# Side-chain swaps in a nanobody against a DUF2293 protein

The surface this nanobody covers, on a DUF2293 domain-containing protein from Thiocapsa bogorovii, consists mostly of strands and loops, with aromatic and aliphatic side chains bordered by lysines and arginines. All structures and binding effects described here are computed, not measured.

Target: MNKEANKIKSDLKVFITTRESSCGECGEDLGRKAWITLEKDRGALCLSCADLDHLVFLPSGDAALTRRARKYSMLSAVVLKWSRARKRYERQGLLVEDQALEQAERECLADSEVRARRKNER

Starting nanobody: QVQLQESGGGLVQPGGSLRLSCAASGFTVSTYVMGWFRQAPGKEREFVAASQEILGVTNYADSVKGRFTISTDNAKNTVYLQMNSLNSGDTAVYYCAALDVQDIDNIQSDDNYYWGQGTQVTVSS

Backbone model:
């Protein structure tokens, strides 16, 4: 198994929990639907203790925007929620640095304008 | 080093019950996805049950839902599979399995799991 090669740009996992817990670092009460990381030695961590609370959330839906935002962000995390209907974790979106999201948005807008210009010239 | 040791397998009559145990070492069961898979002769290994205690997730294969219950005892670092209403289709080697949540992709897939040695369950009339 080649786990290191599959994480060239490290993506942390953030879980939306269905169960109450407490942060293993600061002791904060983490209610149902809290956003947590899960650490081998400390258990559940809140986003502040995981150093992820400064990131902005980009919901799933726009593949090009998401790919670019992830590419430009030095720190990112995938947000996962358990789907009882589909019996699996489903990606809800990505936590990224605000500047990375802004850069990705600028590039997606530029592509839209180029594509629209080409279509009009036909 | 992750180690898993199953016990509790054996011969049981149709309709009977059996509880499998899996003692874990080298990690804390509450921070991993813990699961059970099984393999009947001549068949591929198949998912039976899995849970993640902190995240509050429990999932069963359709063929065992309502009959099997996965549970944990954190004080003993042990995972159980309570099997009720057994039938001949449940005859298999049962494997305890552990998945690091950092490798979570599909808890029903046998990719990335650590495995025990297996314990035989035989359901016969």
């Amino acid at each position: 198994m080649n786990k290191e090669a599959n994480k060239i740009k490290s993506d942390l996992k953030v879980f939306i929990t269905t169960r109450e817990s407490s942060c293993g670092e600061c002791g904060e009460d983490l209610g149902r639907k809290a956003w947590i990381t899960l650490e081998k030695d400390r258990g559940a961590l809140c986003l502040s203790c995981a150093d992820l609370d400064h990131l902005v959330f980009l919901p799933s839906g726009d593949a090009a925007l998401t790919r670019r935002a992830r590419k430009y962000s030095m720190l990112s995390a995938v947000v996962l929620k358990w789907s009882r209907a589909r019996k699996r974790y489903e990606r809800q979106g990505l936590l990224v640095e605000d500047q990375a999201l802004e850069q990705a948005e600028r590039e997606c807008l530029a592509d839209s304008e180029v594509r629209a210009r080409r279509k009009n010239e036909r | 080093q992750v180690q898993l040791q199953e016990s509790g397998g054996g011969l049981v009559q149709p309709g009977g019950s059996l509880r499998l145990s899996c003692a874990a070492s080298g990690f804390t069961v509450s921070t991993y996805v813990m699961g059970w898979f099984r393999q009947a002769p001549g068949k591929e290994r198949e998912f039976v049950a899995a849970s993640q205690e902190i995240l509050g997730v429990t999932n069963y294969a359709d063929s065992v839902k309502g009959r099997f219950t996965i549970s944990t005892d954190n004080a003993k670092n042990t995972v159980y599979l309570q099997m009720n209403s057994l039938n001949s289709g449940d005859t298999a080697v049962y494997y305890c399995a552990a998945l690091d949540v950092q490798d979570i992709d599909n808890i029903q897939s046998d990719d990335n799991y650590y495995w025990g040695q297996g314990t035989q369950v035989t359901v016969s009339s």

Numbering runs sequentially along each chain, without an antibody scheme. Every swap is on the binder, and each mutant is made from, and compared with, the best design so far.

## Val57Asp

Val57, in CDR2, rests against the target's Trp82 and Tyr89. With Val57Asp, predicted binding is about flat, so the starting design stays. Aspartate keeps both contacts and hydrogen-bonds to the target's Thr18 and Tyr89. The cost of drawing a charge out of water may offset those bonds.

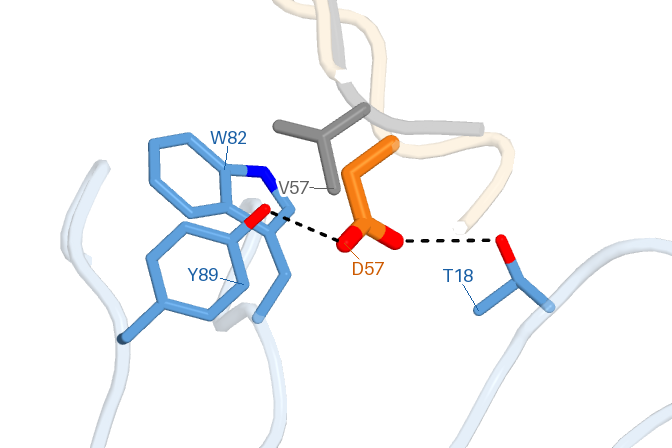
Val57Asp, with the old side chain in gray, the new in orange, and the target's Thr18, Trp82 and Tyr89 in blue. These views use one predicted model apiece and draw its polar contacts as dashes; the discussion ignores those that don't recur across predictions.

## Leu55Asn + Ile107Met

Leu55, in CDR2, nestles among the target's Phe15, Ile36, Leu38 and Tyr89, its backbone bonded to Thr18. Ile107, in CDR3, touches the target's Trp82. This mutant's predicted hold is far looser, and no reliable complex emerges. A polar amide probably suits Leu55's greasy surroundings poorly, though the methionine may contribute.

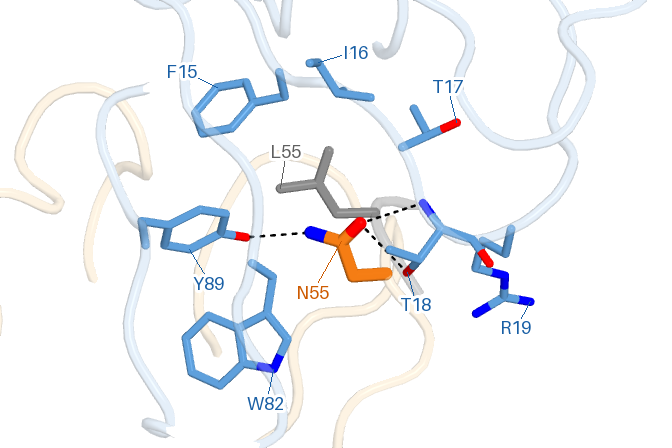
Leu55Asn, with target residues including Phe15, Thr18 and Tyr89.

## Gln102Glu + Asp103Glu + Asn112Ile

Of these CDR3 residues, only Gln102 has a steady contact, a backbone hydrogen bond to the target's Lys13. The swaps diminish predicted binding. Glu102 keeps that bond, while Glu103 and Ile112 merely graze the target's Lys13 and Lys3, respectively. These contacts do not explain the loss.

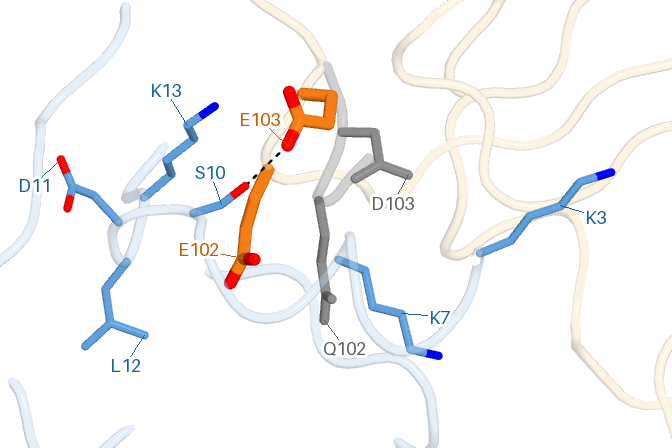
Gln102Glu and Asp103Glu, with target residues including Asp11, Leu12 and Lys13.

## Val33Leu + Val57Asp + Ser109Asp

Val33 in CDR1 and Ser109 in CDR3 have no steady partners, while Val57 lies against the target's Trp82 and Tyr89. The mutant is predicted to bind better and is carried forward.

The longer Leu33 reaches the target's Tyr89, Asp57 again bonds to Thr18 and Tyr89, and Asp109 finds no lasting contact. Since Val57Asp alone changes little, leucine's extra packing is a plausible cause, perhaps in cooperation with Asp57.

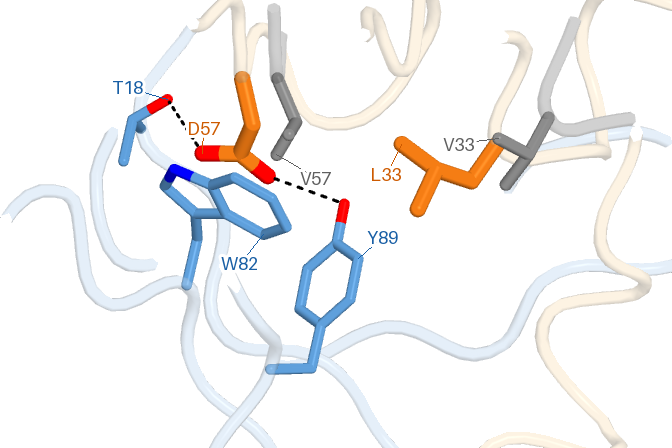
Val57Asp and Val33Leu, with the target's Thr18, Trp82 and Tyr89.

## Ile54Met + Asp57Trp + Asn106Gln

Ile54, in CDR2, contacts the target's Leu38 and Gly43, Asp57 bonds to its Thr18 and Tyr89, and Asn106 in CDR3 has no steady partner. Predicted binding falls sharply, leaving no trustworthy pose. Tryptophan cannot reproduce aspartate's bonding and may crowd the site, but its effect is not isolated.

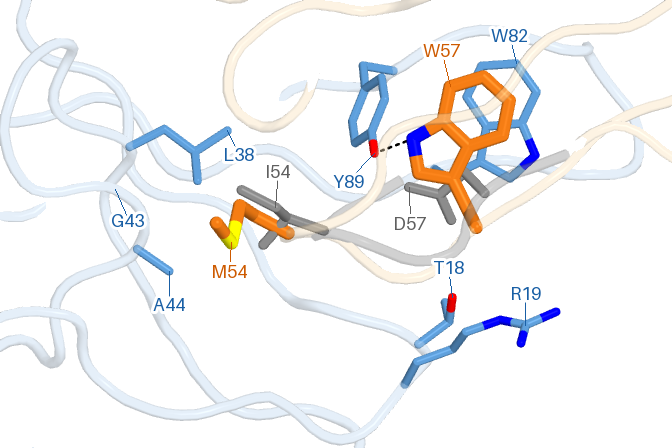
Ile54Met and Asp57Trp, with target residues including Thr18, Leu38, Gly43 and Trp82.

## Thr31Gln + Asp109Ser

Thr31, in CDR1, skims the target's Leu38, Glu39, Lys40 and Gly43, while Asp109 has no steady contact. The modelled hold is firmer, and this becomes the best design so far.

Gln31 still only brushes the target, and the restored Ser109 stays unengaged, so neither explains the gain directly. Elsewhere, the binder's Asn59 and Asn106 now meet the target's Arg84 and Arg91, respectively.

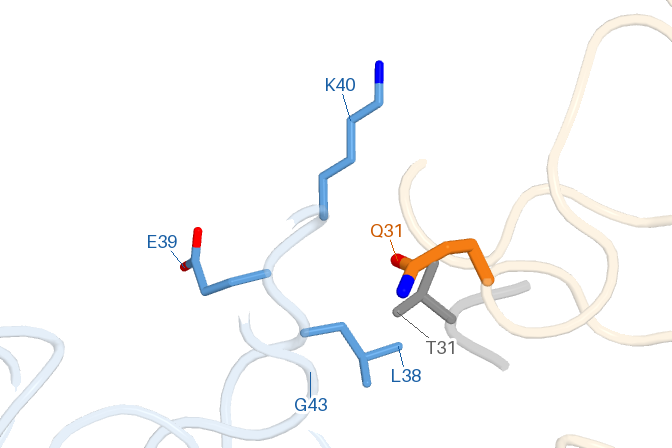
Thr31Gln, with the target's Leu38, Glu39, Lys40 and Gly43.

## Gln31Tyr + Leu33Val + Asp57Leu

Gln31 lightly touches the target's Leu38 to Lys40. Leu33 and Asp57 both lie against its Trp82 and Tyr89, with Asp57 bonded to Thr18 and Tyr89. Predicted binding is greatly diminished.

The pose shifts. Tyr31 spreads over the target's Lys40 to Gly43, but Val33 loses contact, Leu57 packs without hydrogen bonds, and the binder's Leu55 loses its backbone bond to the target's Thr18. The central losses probably outweigh the gain at the edge.

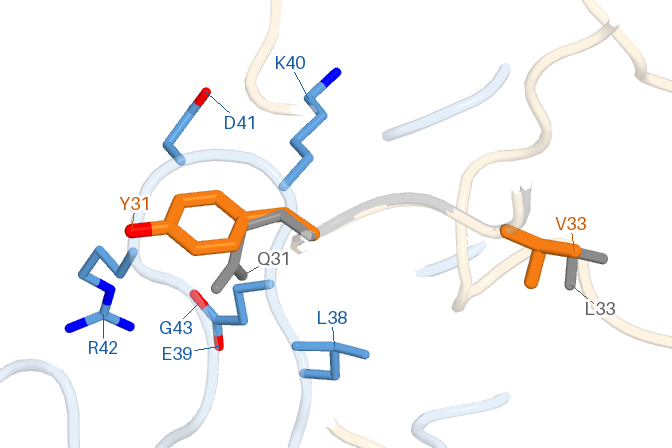
Gln31Tyr and Leu33Val, with the old binder laid onto the new pose beside the target's Leu38 to Gly43.

## Gln102Asp + Asn106Asp

Gln102 hydrogen-bonds to the target's Lys13 and the backbone of Leu38, and Asn106 to the backbone of its Arg91. The mutant is set aside, as it is expected to bind worse.

Asp102 and Asp106 form salt bridges with the target's Lys40 and Arg91, respectively, but the bonds to the Leu38 and Arg91 backbones disappear. Amides can donate hydrogen bonds and carboxylates cannot, and surface salt bridges may be poor compensation.

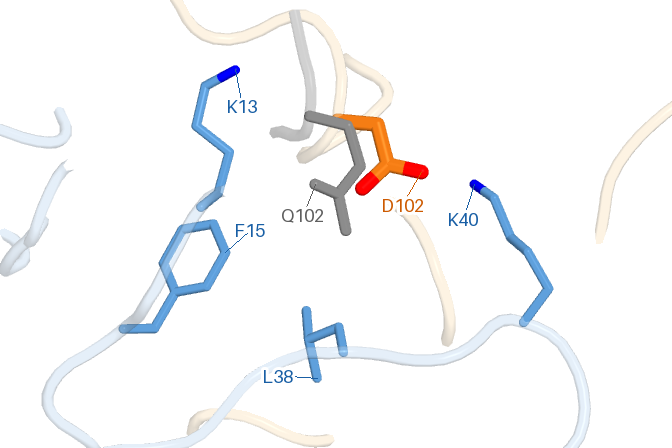
Gln102Asp, with the target's Lys13, Phe15, Leu38 and Lys40.

## Ile54Phe + Thr58Val + Ser109Arg

Ile54 contacts the target's Leu38, Gly43 and Ala44, the backbone of Thr58 in CDR2 bonds to its Arg84, and Ser109 is unengaged. Predicted binding goes down. Phe54 loses Ala44, Val58 only grazes Arg84, and Arg109 finds no steady partner. A poorer fit at either CDR2 position could be responsible.

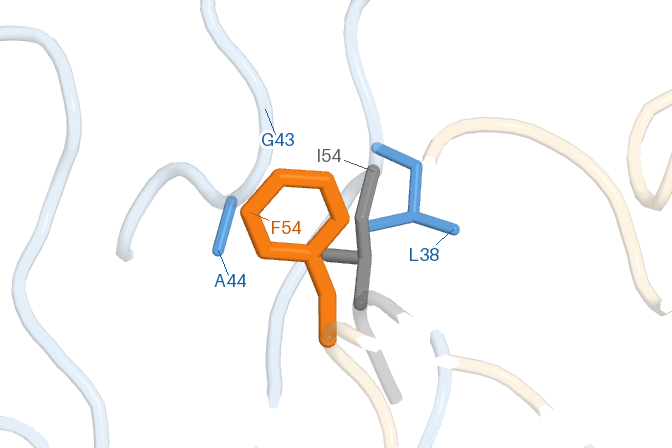
Ile54Phe, with the target's Leu38, Gly43 and Ala44.

## Leu55Tyr + Asp57Leu + Asn59Thr

In CDR2, Leu55 sits in the target's hydrophobic patch, Asp57 bonds to its Thr18 and Tyr89, and Asn59 bonds to Trp82 and touches Arg84. The predicted hold is much looser, with no dependable pose. Three interface residues change together, so the cause is ambiguous.

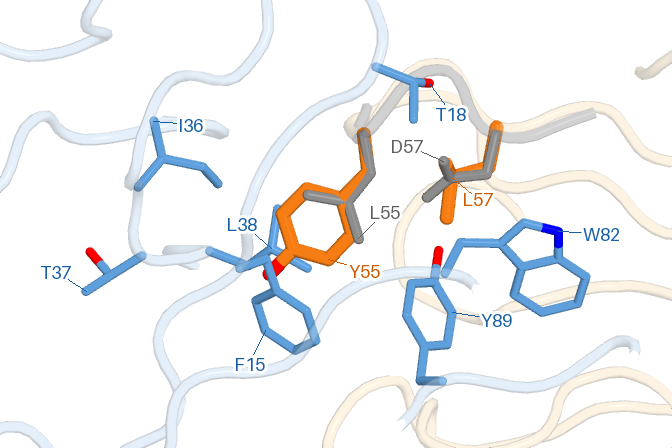
Leu55Tyr and Asp57Leu, laid onto the earlier design's pose, with target residues including Phe15, Thr18, Trp82 and Tyr89.

## Leu55Tyr

Here only Leu55 changes, among the target's Phe15, Ile36, Leu38 and Tyr89. Predicted binding is severely diminished, and no convincing complex forms. This swap alone could therefore account for the previous result. The site seems to require leucine's size and shape, which a rigid, hydroxyl-tipped ring lacks.

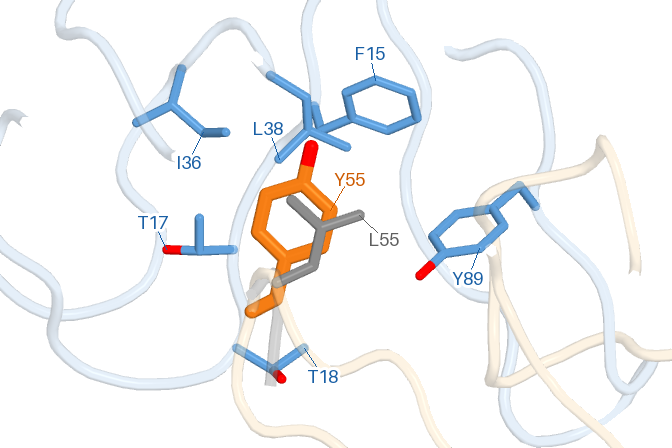
Leu55Tyr, laid onto the earlier design's pose, with target residues including Phe15, Ile36, Leu38 and Tyr89.

## Leu33Arg + Leu55Trp + Asn106Trp

Leu33 touches the target's Trp82 and Tyr89, Leu55 occupies the hydrophobic patch, and Asn106 bonds to the target's Arg91. The mutant is dropped, with far weaker predicted binding and no reliable pose. Tryptophan at 55 probably fits no better than tyrosine, though the other swaps may also hurt.

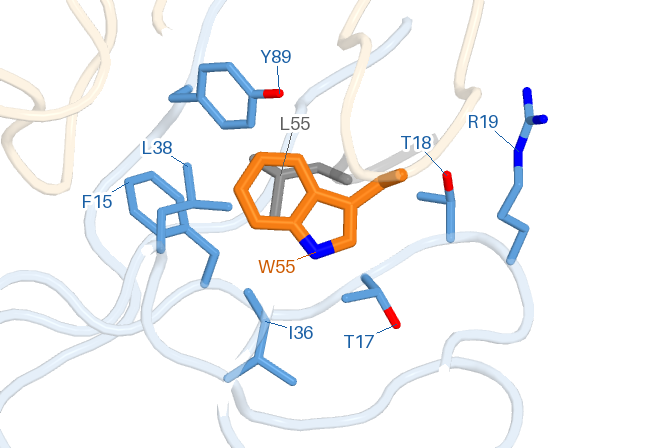
Leu55Trp, laid onto the earlier design's pose, with target residues including Phe15, Ile36, Leu38 and Tyr89.

## Leu33Trp + Asn59Asp

Leu33 lies against the target's Trp82 and Tyr89, while Asn59 bonds to Trp82 and touches Arg84. Computed binding is down.

Trp33 adds a hydrogen bond to the target's Tyr89, and Asp59 trades its Trp82 bond for a salt bridge with Lys87. However, the pose shifts, and the binder's Ile54 and Leu55 lose the target's Ala44 and Tyr89, respectively. The new contacts seem to come at the expense of central packing.

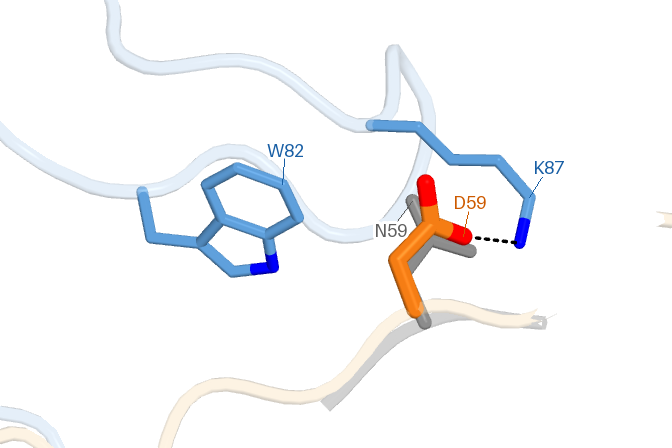
Asn59Asp, with the old binder laid onto the new pose beside the target's Trp82 and Lys87.

## Gln31Leu

Gln31 makes only glancing contact with the target's Leu38, Glu39 and Lys40. The predicted hold is firmer with leucine, and the swap is kept. Leu31 settles against the target's Lys40. Lysine has a hydrocarbon stem beneath its charged tip, which likely offers leucine a nonpolar surface.

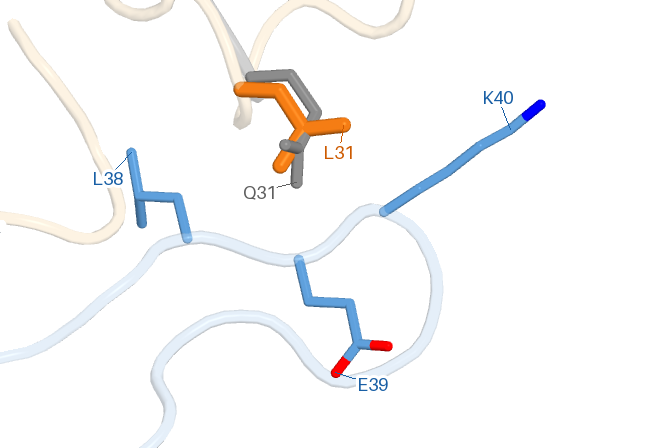
Gln31Leu, with the target's Leu38, Glu39 and Lys40.

## Asp57Asn

Asp57 bonds to the target's Thr18 and Tyr89 and rests against Trp82 and Tyr89. This swap greatly diminishes predicted binding, so aspartate stays.

Asn57 retains the packing and the Tyr89 bond but loses Thr18, and the binder's Asn59 loses its bond to the target's Trp82. The carboxylate may organize this network. Because Val57Asp changes little in the starting design, its value probably depends on the surrounding residues.

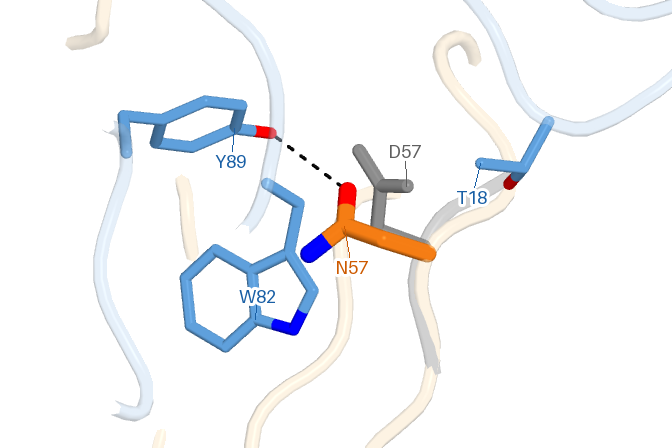
Asp57Asn, with the target's Thr18, Trp82 and Tyr89.

## The resulting design

The best design overall carries Thr31Leu + Val33Leu + Val57Asp. It has a confidently modelled interface and is predicted to bind far better than the starting nanobody.

Final nanobody: QVQLQESGGGLVQPGGSLRLSCAASGFTVSLYLMGWFRQAPGKEREFVAASQEILGDTNYADSVKGRFTISTDNAKNTVYLQMNSLNSGDTAVYYCAALDVQDIDNIQSDDNYYWGQGTQVTVSS

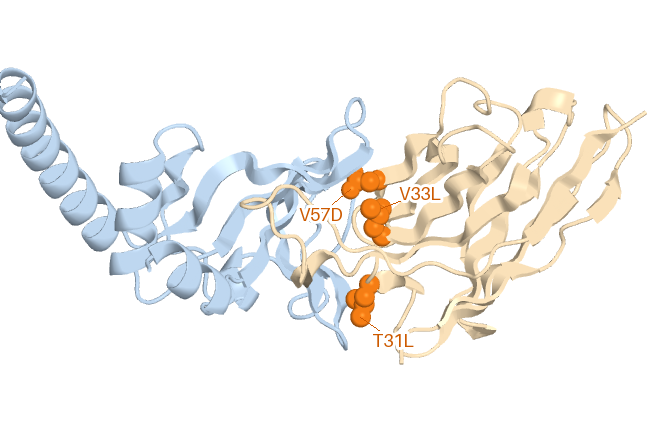
The final complex, with the target in pale blue, the binder in pale orange, and side chains that differ from the start as orange spheres.

## What this target wants from a binder

The predictions favor an interface centered on CDR2. The binder's Leu55 sits among the target's Phe15, Ile36, Leu38 and Tyr89, with backbone bonds to Thr18 and Arg19. Beside it, Ile54 covers the target's Leu38 and Ala44, and Asp57 links Thr18 and Tyr89.

In CDR1, they favor leucine at 31, against the target's Lys40, and at 33, against Trp82 and Tyr89. In CDR3, the nonpolar Val101 and Ile104 also meet the target's Tyr89. Neutral amides appear to suit binder positions 59, 102 and 106, although these are only tested alongside other swaps.

The predictions argue against aromatic or polar replacements for Leu55, against removing the carboxylate at 57 from this design, and against trading existing hydrogen bonds for salt bridges to the target's lysines and arginines.